Interviewer: The target is a bacterial phosphoesterase.

Target sequence: MRIGVISDTHDNIPKIERAVELFNGEGVEMVLHAGDFISPFTAAPFERLRCKLLGVFGNNDGEKLGLRAKFKEIGEIREDYAYVELSGRRIFLTHKDGLAEPIAESGRYDVVIYGHTHVPEVRRIGETLLINPGEAGGWLKGRSTVAILDLERMQVDLKEI

Starting minibinder: QYRIFPDQDHEELLSQLNPDPLRKLIQNLARRARRSRRNGEAVFDDPFEEEIYRLAQRRLRQQ

Designer: All structures and outcomes here are computed, not measured, with each mutation's effect inferred from a predicted complex.

Interviewer: Is L17D+K24R+R32G likely to strengthen binding?

Designer: No, it probably weakens it greatly. Originally, the binder's loop residue Leu17 rests on target Ile103, while Lys24 and Arg32 in helix 2 form salt bridges with target Glu105 and Asp97. The mutant has no reliable pose. Arginine keeps lysine's charge, so I suspect the other two mutations more.

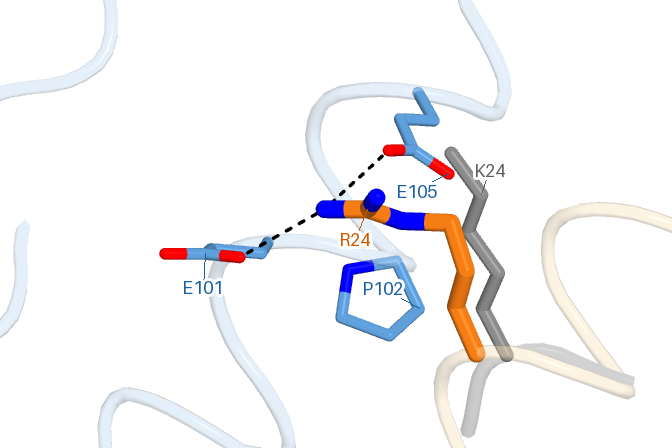
K24R beside target Glu101, Pro102 and Glu105, with the old side chain gray, the new orange and target residues blue. Each close-up shows one of several predicted models, with close polar atoms joined by dashes; only those that persist from model to model count as bonds in the text.

Interviewer: Does Y2E+F5P+Q16I compromise recognition of the target?

Designer: No, predicted recognition improves, making this the best design so far. In the binder's N-terminal loop, position 2 trades contact with target Leu86 for a salt bridge to Arg108. Pro5 loses phenylalanine's backbone hydrogen bonds to target Arg78 and Tyr83. In helix 1, Ile16 gives up a hydrogen bond to target Tyr109 but lies against Ser106, Arg108 and Tyr109. The loop appears to resettle around Arg108, though no single mutation can be credited.

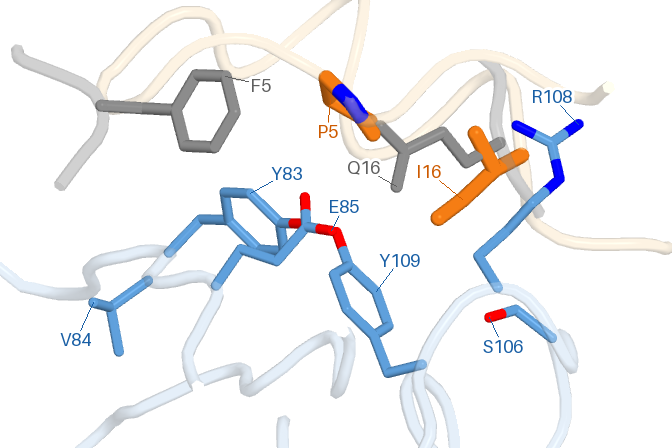
Q16I and F5P with target Tyr83, Glu85, Ser106, Arg108 and Tyr109.

Interviewer: Does the P6N+L17I+N28D mutant outperform the best design so far?

Designer: No, it is predicted to underperform badly, with no dependable pose. Binder Pro6 only grazed target Tyr81, but Leu17 covered Ile103, and Asn28 in helix 2 hydrogen-bonded to the Gly98 backbone. Aspartate cannot donate that kind of bond and may be repelled by this acidic stretch.

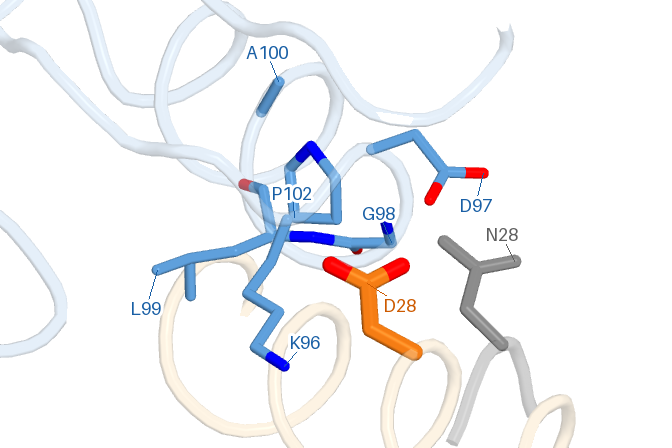
N28D laid onto the earlier pose, near target Asp97, Gly98 and Leu99.

Interviewer: Tell me whether D9E+L25Q+F48R leaves binding better or worse.

Designer: Much worse, by prediction, and the pose is uncertain. Binder Asp9 bonded to target Tyr81 through its backbone, which glutamate could also do. More plausibly, the damage comes from making hydrophobic contacts polar: Leu25 sat on target Leu99 and Pro102, and Phe48, in helix 3, on Asp80, Tyr81, Lys96 and Leu99.

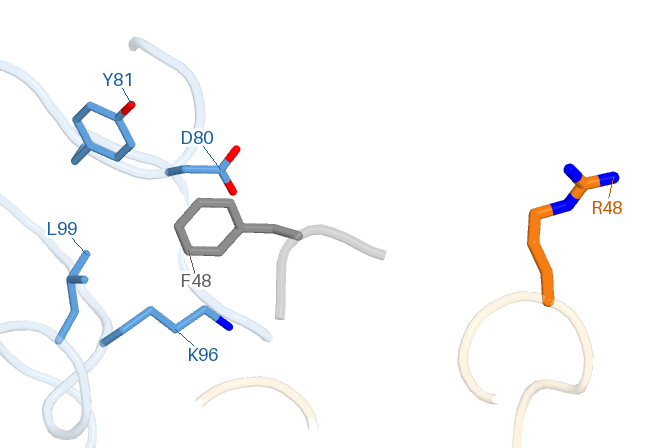
F48R laid onto the earlier pose, with target Asp80, Tyr81, Lys96 and Leu99.

Interviewer: Is R3Q+D7E likely to strengthen binding?

Designer: No, it probably weakens it sharply. In the binder's loop, position 3 loses its backbone bond to target Arg108. Glu7 keeps aspartate's salt bridge to target Arg78, but loses the bond to the Tyr83 backbone and approaches the like-charged Glu76. The extra length may fit poorly.

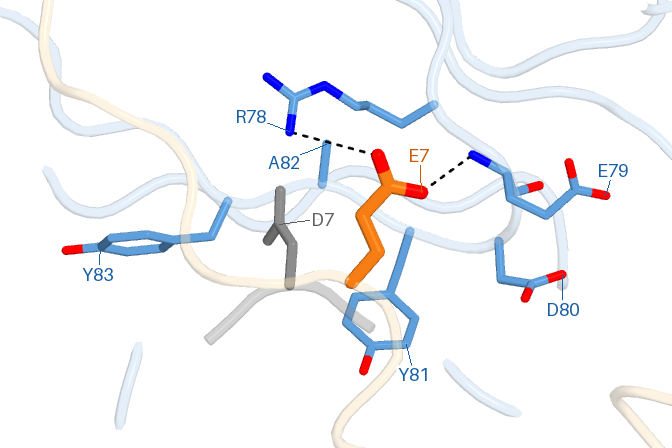
D7E with target Arg78, Tyr81, Ala82 and Tyr83.

Interviewer: Does D7A+L13F+I16W compromise recognition?

Designer: Yes, severely in the model, which cannot place the binder reliably. Alanine removes binder Asp7's link to target Arg78. The aromatic rings may also crowd helix 1, where Leu13 fitted against target Tyr81, Phe92 and Ile103, and Ile16 against Arg108 and its neighbours.

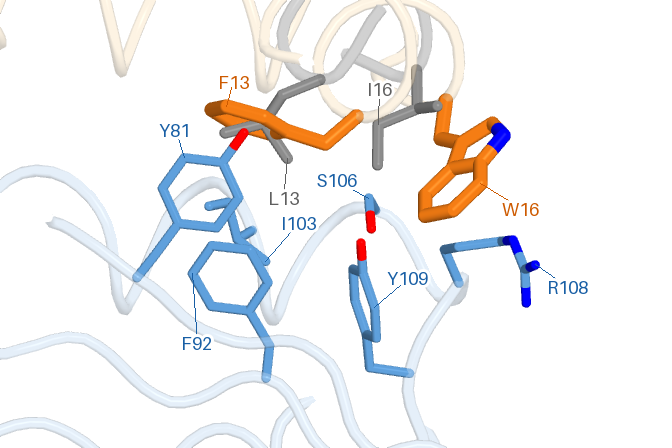
L13F and I16W with target Tyr81, Phe92, Ile103, Arg108 and Tyr109.

Interviewer: Does D7P+I16L+K24V outperform the best design so far?

Designer: No, the prediction puts it far behind. Binder Pro7 cannot pair with target Arg78, and Leu16 retains only Arg108. Val24 still touches target Pro102 but loses lysine's salt bridges to Glu101 and Glu105. New contacts elsewhere apparently fail to compensate.

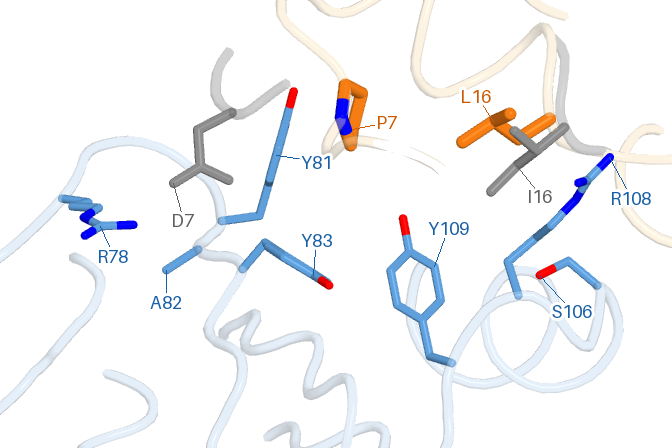
I16L and D7P with target Arg78, Tyr81, Arg108 and Tyr109.

Interviewer: Does E2D+P21R+L25Y leave binding better or worse?

Designer: Far worse, as modelled. The binder's shorter Asp2 no longer pairs with target Arg108, and Tyr25 shifts from Pro102 toward Gly98. In helix 2, Arg21 adds salt bridges to target Glu101 and Glu105 where proline only made contact, but binder Lys24 loses those same partners, so the bridges merely change hands.

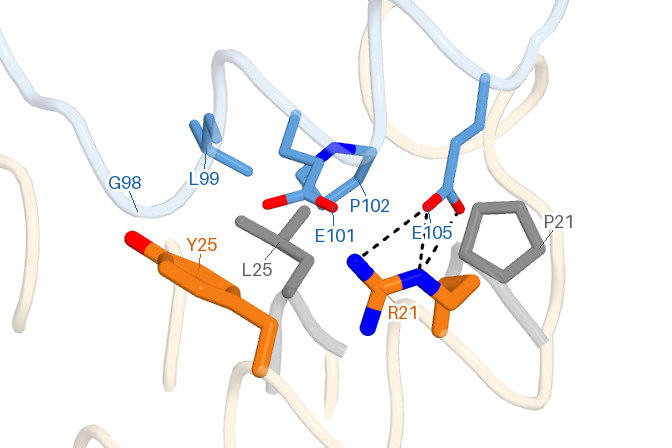
P21R and L25Y with target Gly98, Leu99, Glu101, Pro102 and Glu105.

Interviewer: Is P6R+R32H+E49Y likely to strengthen binding?

Designer: No, it probably weakens it greatly. Binder Arg6 finds no stable partner. His32, shorter and mostly neutral, loses arginine's bonds to target Asp97 and His116. In helix 3, Tyr49 bonds to the target's Gly98 backbone but gives up glutamate's salt bridge to Lys96. The lost charge pairs may explain the drop.

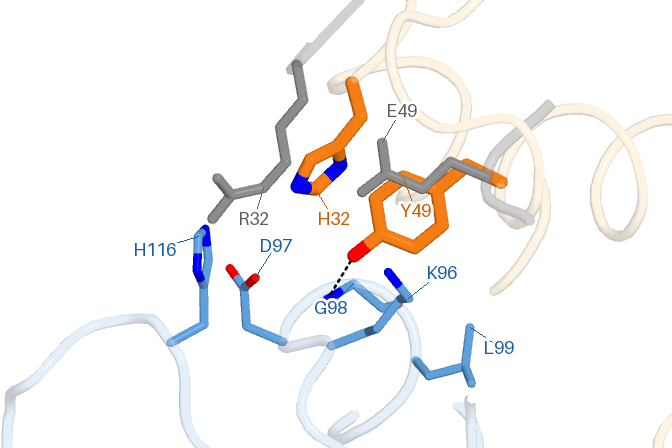
R32H and E49Y with target Lys96, Asp97, Gly98 and His116.

Interviewer: Does Q8S+I16Q+P21A compromise recognition?

Designer: Yes, predicted recognition falls steeply. Binder Ser8 keeps glutamine's bonds to the target backbone at Glu79 and Tyr81, and Gln16 regains its bond to Tyr109. However, Ala21 loses proline's contact with target Glu105, the pose moves, and binder Arg3 and Ile4 let go of Arg108.

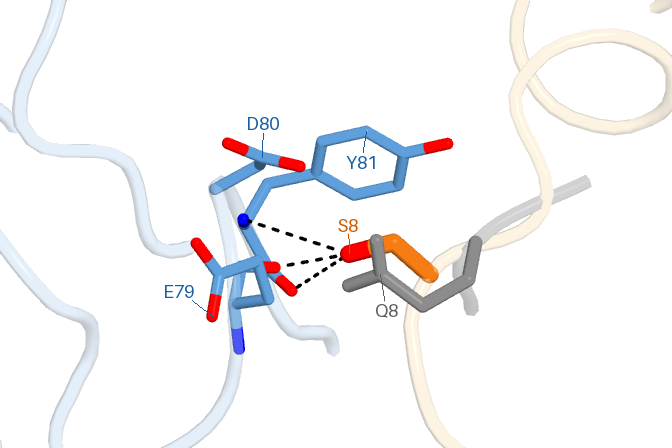
Q8S with target Glu79, Asp80 and Tyr81.

Interviewer: Does P21Q+I52M outperform the best design so far?

Designer: Yes, it is predicted to, and both mutations carry forward. Binder Gln21 loses contact with target Pro102 but hydrogen-bonds to the Glu105 backbone, which proline cannot do. In helix 3, Met52 brushes target Leu99, where isoleucine had no lasting contact. The new bond is a plausible cause, though neither mutation appears alone.

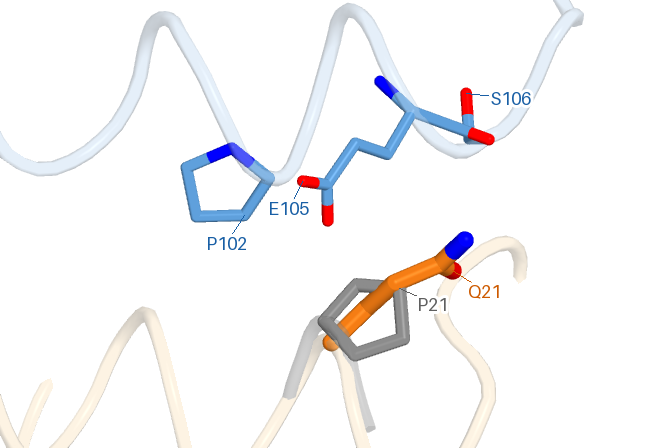
P21Q with target Pro102, Glu105 and Ser106.

Interviewer: Tell me whether I4S+Q8A+L13I leaves binding better or worse.

Designer: Much worse, the model suggests. Binder Ile13 keeps leucine's partners, but Ser4 abandons isoleucine's seat on target Tyr83, Arg90, Arg108 and Tyr109, and Ala8 cannot make glutamine's hydrogen bonds. Binder Asp7's salt bridge goes too, suggesting a loosened loop.

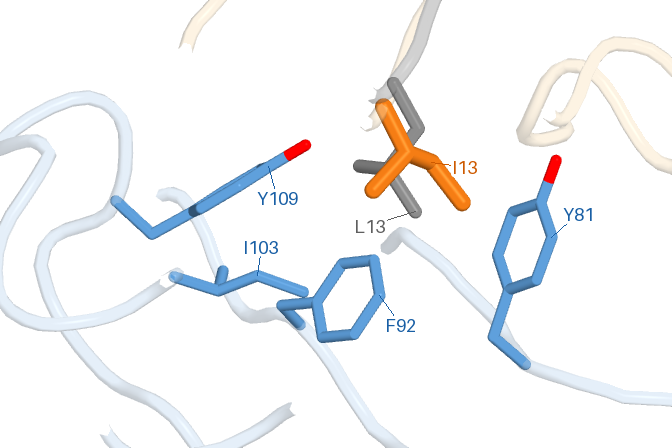
L13I with target Tyr81, Phe92, Ile103 and Tyr109.

Interviewer: Is P6A+D7E+L29I likely to strengthen binding?

Designer: No, it probably weakens it. Binder position 29, in helix 2, skims target Leu99 either way. Ala6 and Glu7 make no lasting contacts, so the link to target Arg78 disappears and the pose shifts. Losing proline's stiffness may contribute.

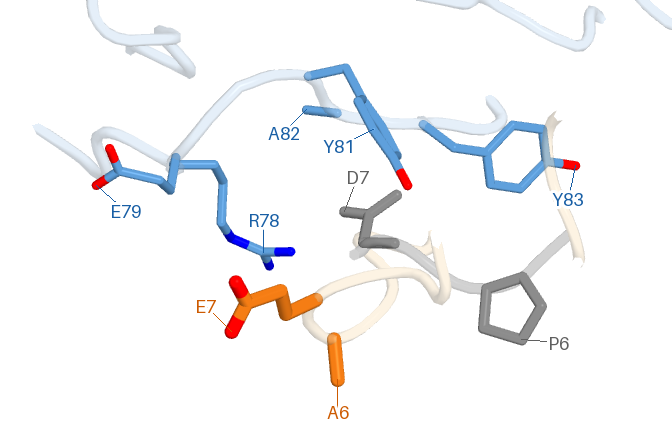
D7E and P6A with target Arg78, Tyr81, Ala82 and Tyr83.

Interviewer: Does L13Y+L25Q+R32Y compromise recognition?

Designer: Yes, heavily by prediction, leaving no trustworthy pose. Binder Tyr13 may be too large for leucine's place by target Phe92, Gln25 brings a polar group to Leu99, and Tyr32 lacks the charge that paired with Asp97.

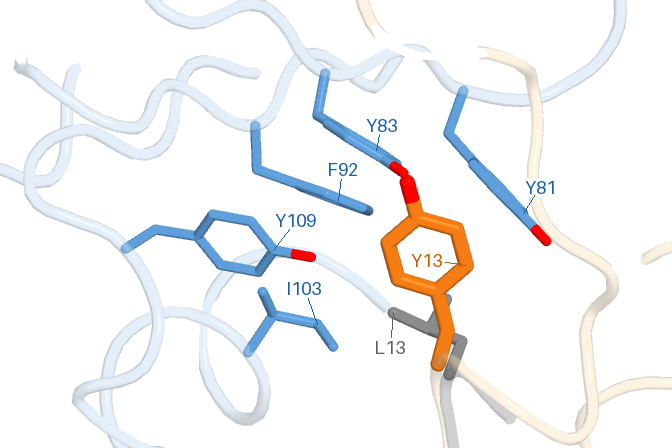
L13Y with target Tyr81, Phe92 and Ile103.

Interviewer: Does I16M+K24V+L25K outperform the best design so far?

Designer: No, it is expected to do far worse, and its placement is uncertain. Flexible methionine replaces binder Ile16 against target Ser106 and Arg108. Helix 2 also gets mismatched chemistry: nonpolar Val24 where lysine met two target glutamates, and charged Lys25 where leucine met Leu99 and Pro102.

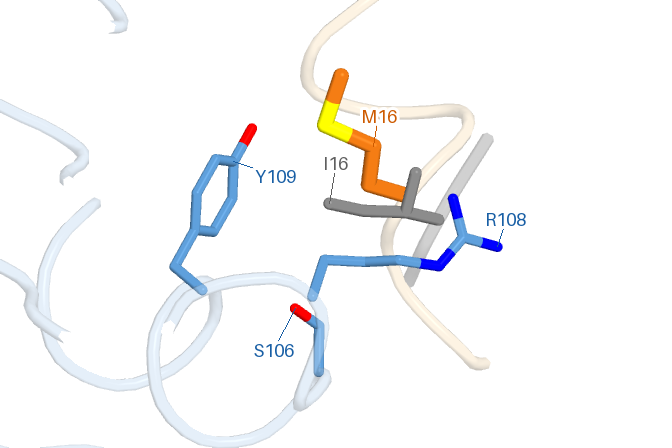
I16M laid onto the earlier pose, with target Ser106, Arg108 and Tyr109.

Interviewer: Does D9Q+R32K+E49R leave binding better or worse?

Designer: Worse, as computed. Binder Gln9 keeps the backbone bond to target Tyr81. Lys32 loses Asp97 and His116 despite staying positive, hinting that arginine's reach and shape matter. Arg49 puts a like charge beside target Lys96, which glutamate only grazed.

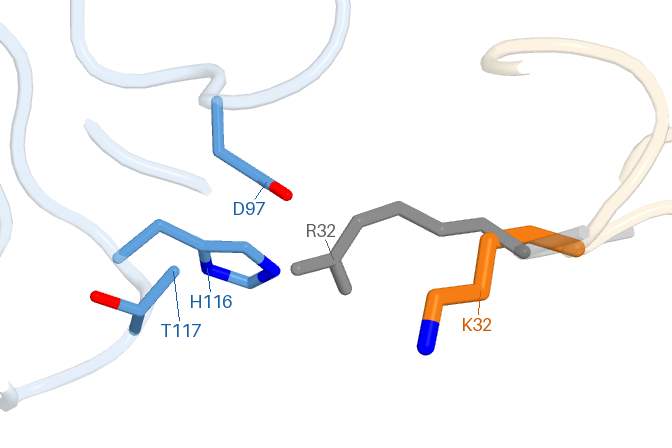
R32K with target Asp97, His116 and Thr117.

Interviewer: Is I16L+N28M likely to strengthen binding?

Designer: No, it probably weakens it greatly. Binder Leu16 trades target Ser106 for Tyr109. Met28 spreads onto target Glu101 and Pro102 but loses asparagine's bond to the Gly98 backbone. Broader contact may not replace a well-placed hydrogen bond.

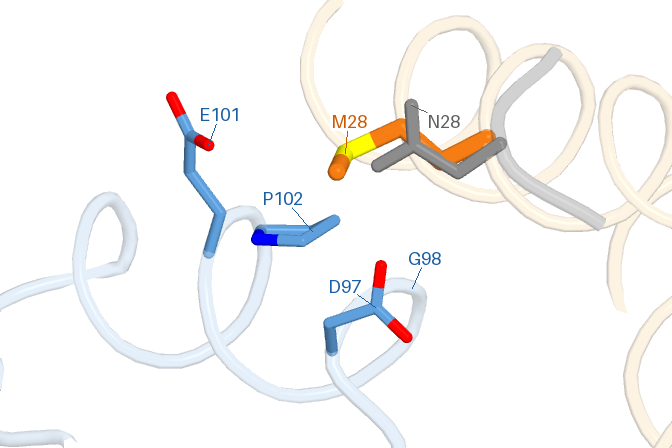
N28M with target Asp97, Gly98, Glu101 and Pro102.

Interviewer: Does L17A+Q21S+D46R compromise recognition?

Designer: Yes, drastically in the prediction, with no convincing pose. Binder Ala17 offers less surface to target Pro102 and Ile103, and Ser21 may fall short of Glu105. D46R reverses the charge of a loop residue that paired with target Lys96.

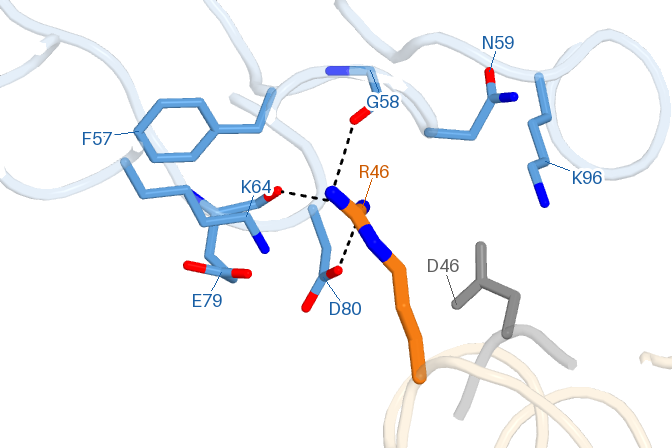
D46R with target Asn59, Asp80 and Lys96.

Interviewer: Does E2G+F48L outperform the best design so far?

Designer: No, they are predicted to perform alike, so neither mutation is kept. Binder Gly2 loses the salt bridge to target Arg108, and Leu48 keeps Asp80 and Lys96 but loses Tyr81 and Leu99. Binder Met52 settles onto Leu99, perhaps compensating. Glu2's bridge looks dispensable, at least in this combination.

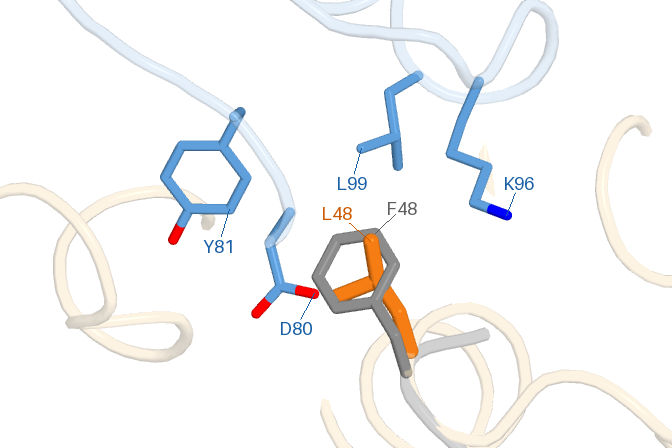
F48L with target Asp80, Tyr81, Lys96 and Leu99.

Interviewer: Which design comes out best overall?

Designer: The one carrying Y2E+F5P+Q16I+P21Q+I52M, with a confidently modelled interface and far better predicted binding than the start.

Final sequence: QERIPPDQDHEELLSILNPDQLRKLIQNLARRARRSRRNGEAVFDDPFEEEMYRLAQRRLRQQ

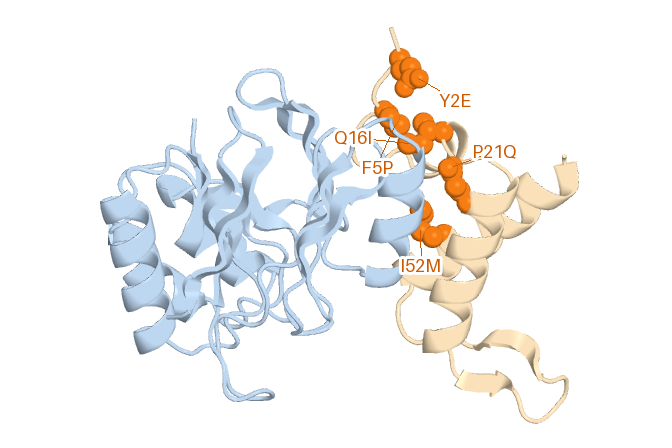
The final complex, with the target pale blue, the binder pale orange and side chains that differ from the start as orange spheres.

Interviewer: What does this target want from a binder?

Designer: Every mutant combines changes, so individual preferences are inferences. The predictions favor medium-sized hydrophobic side chains on the binder: Ile4 and Ile16 around target Arg108, Leu13 against Tyr81, Phe92 and Ile103, and Leu17 and Leu25 along the helix carrying Leu99 and Pro102. Binder position 48 seems to accept phenylalanine or leucine.

They also favor matched charges, pairing binder Asp7 with target Arg78, Lys24 with Glu101 and Glu105, Arg32 with Asp97, and Asp46 with Lys96. Binder Gln8, Gln21 and Asn28 supply hydrogen bonds to the target backbone.

On the binder, they argue against aromatic bulk at 13, 16 or 25, polar or charged replacements at 4, 17 or 25, and positive charge facing target Lys96. Even D7E and R32K, which preserve charge, appear only in mutants predicted to bind less well.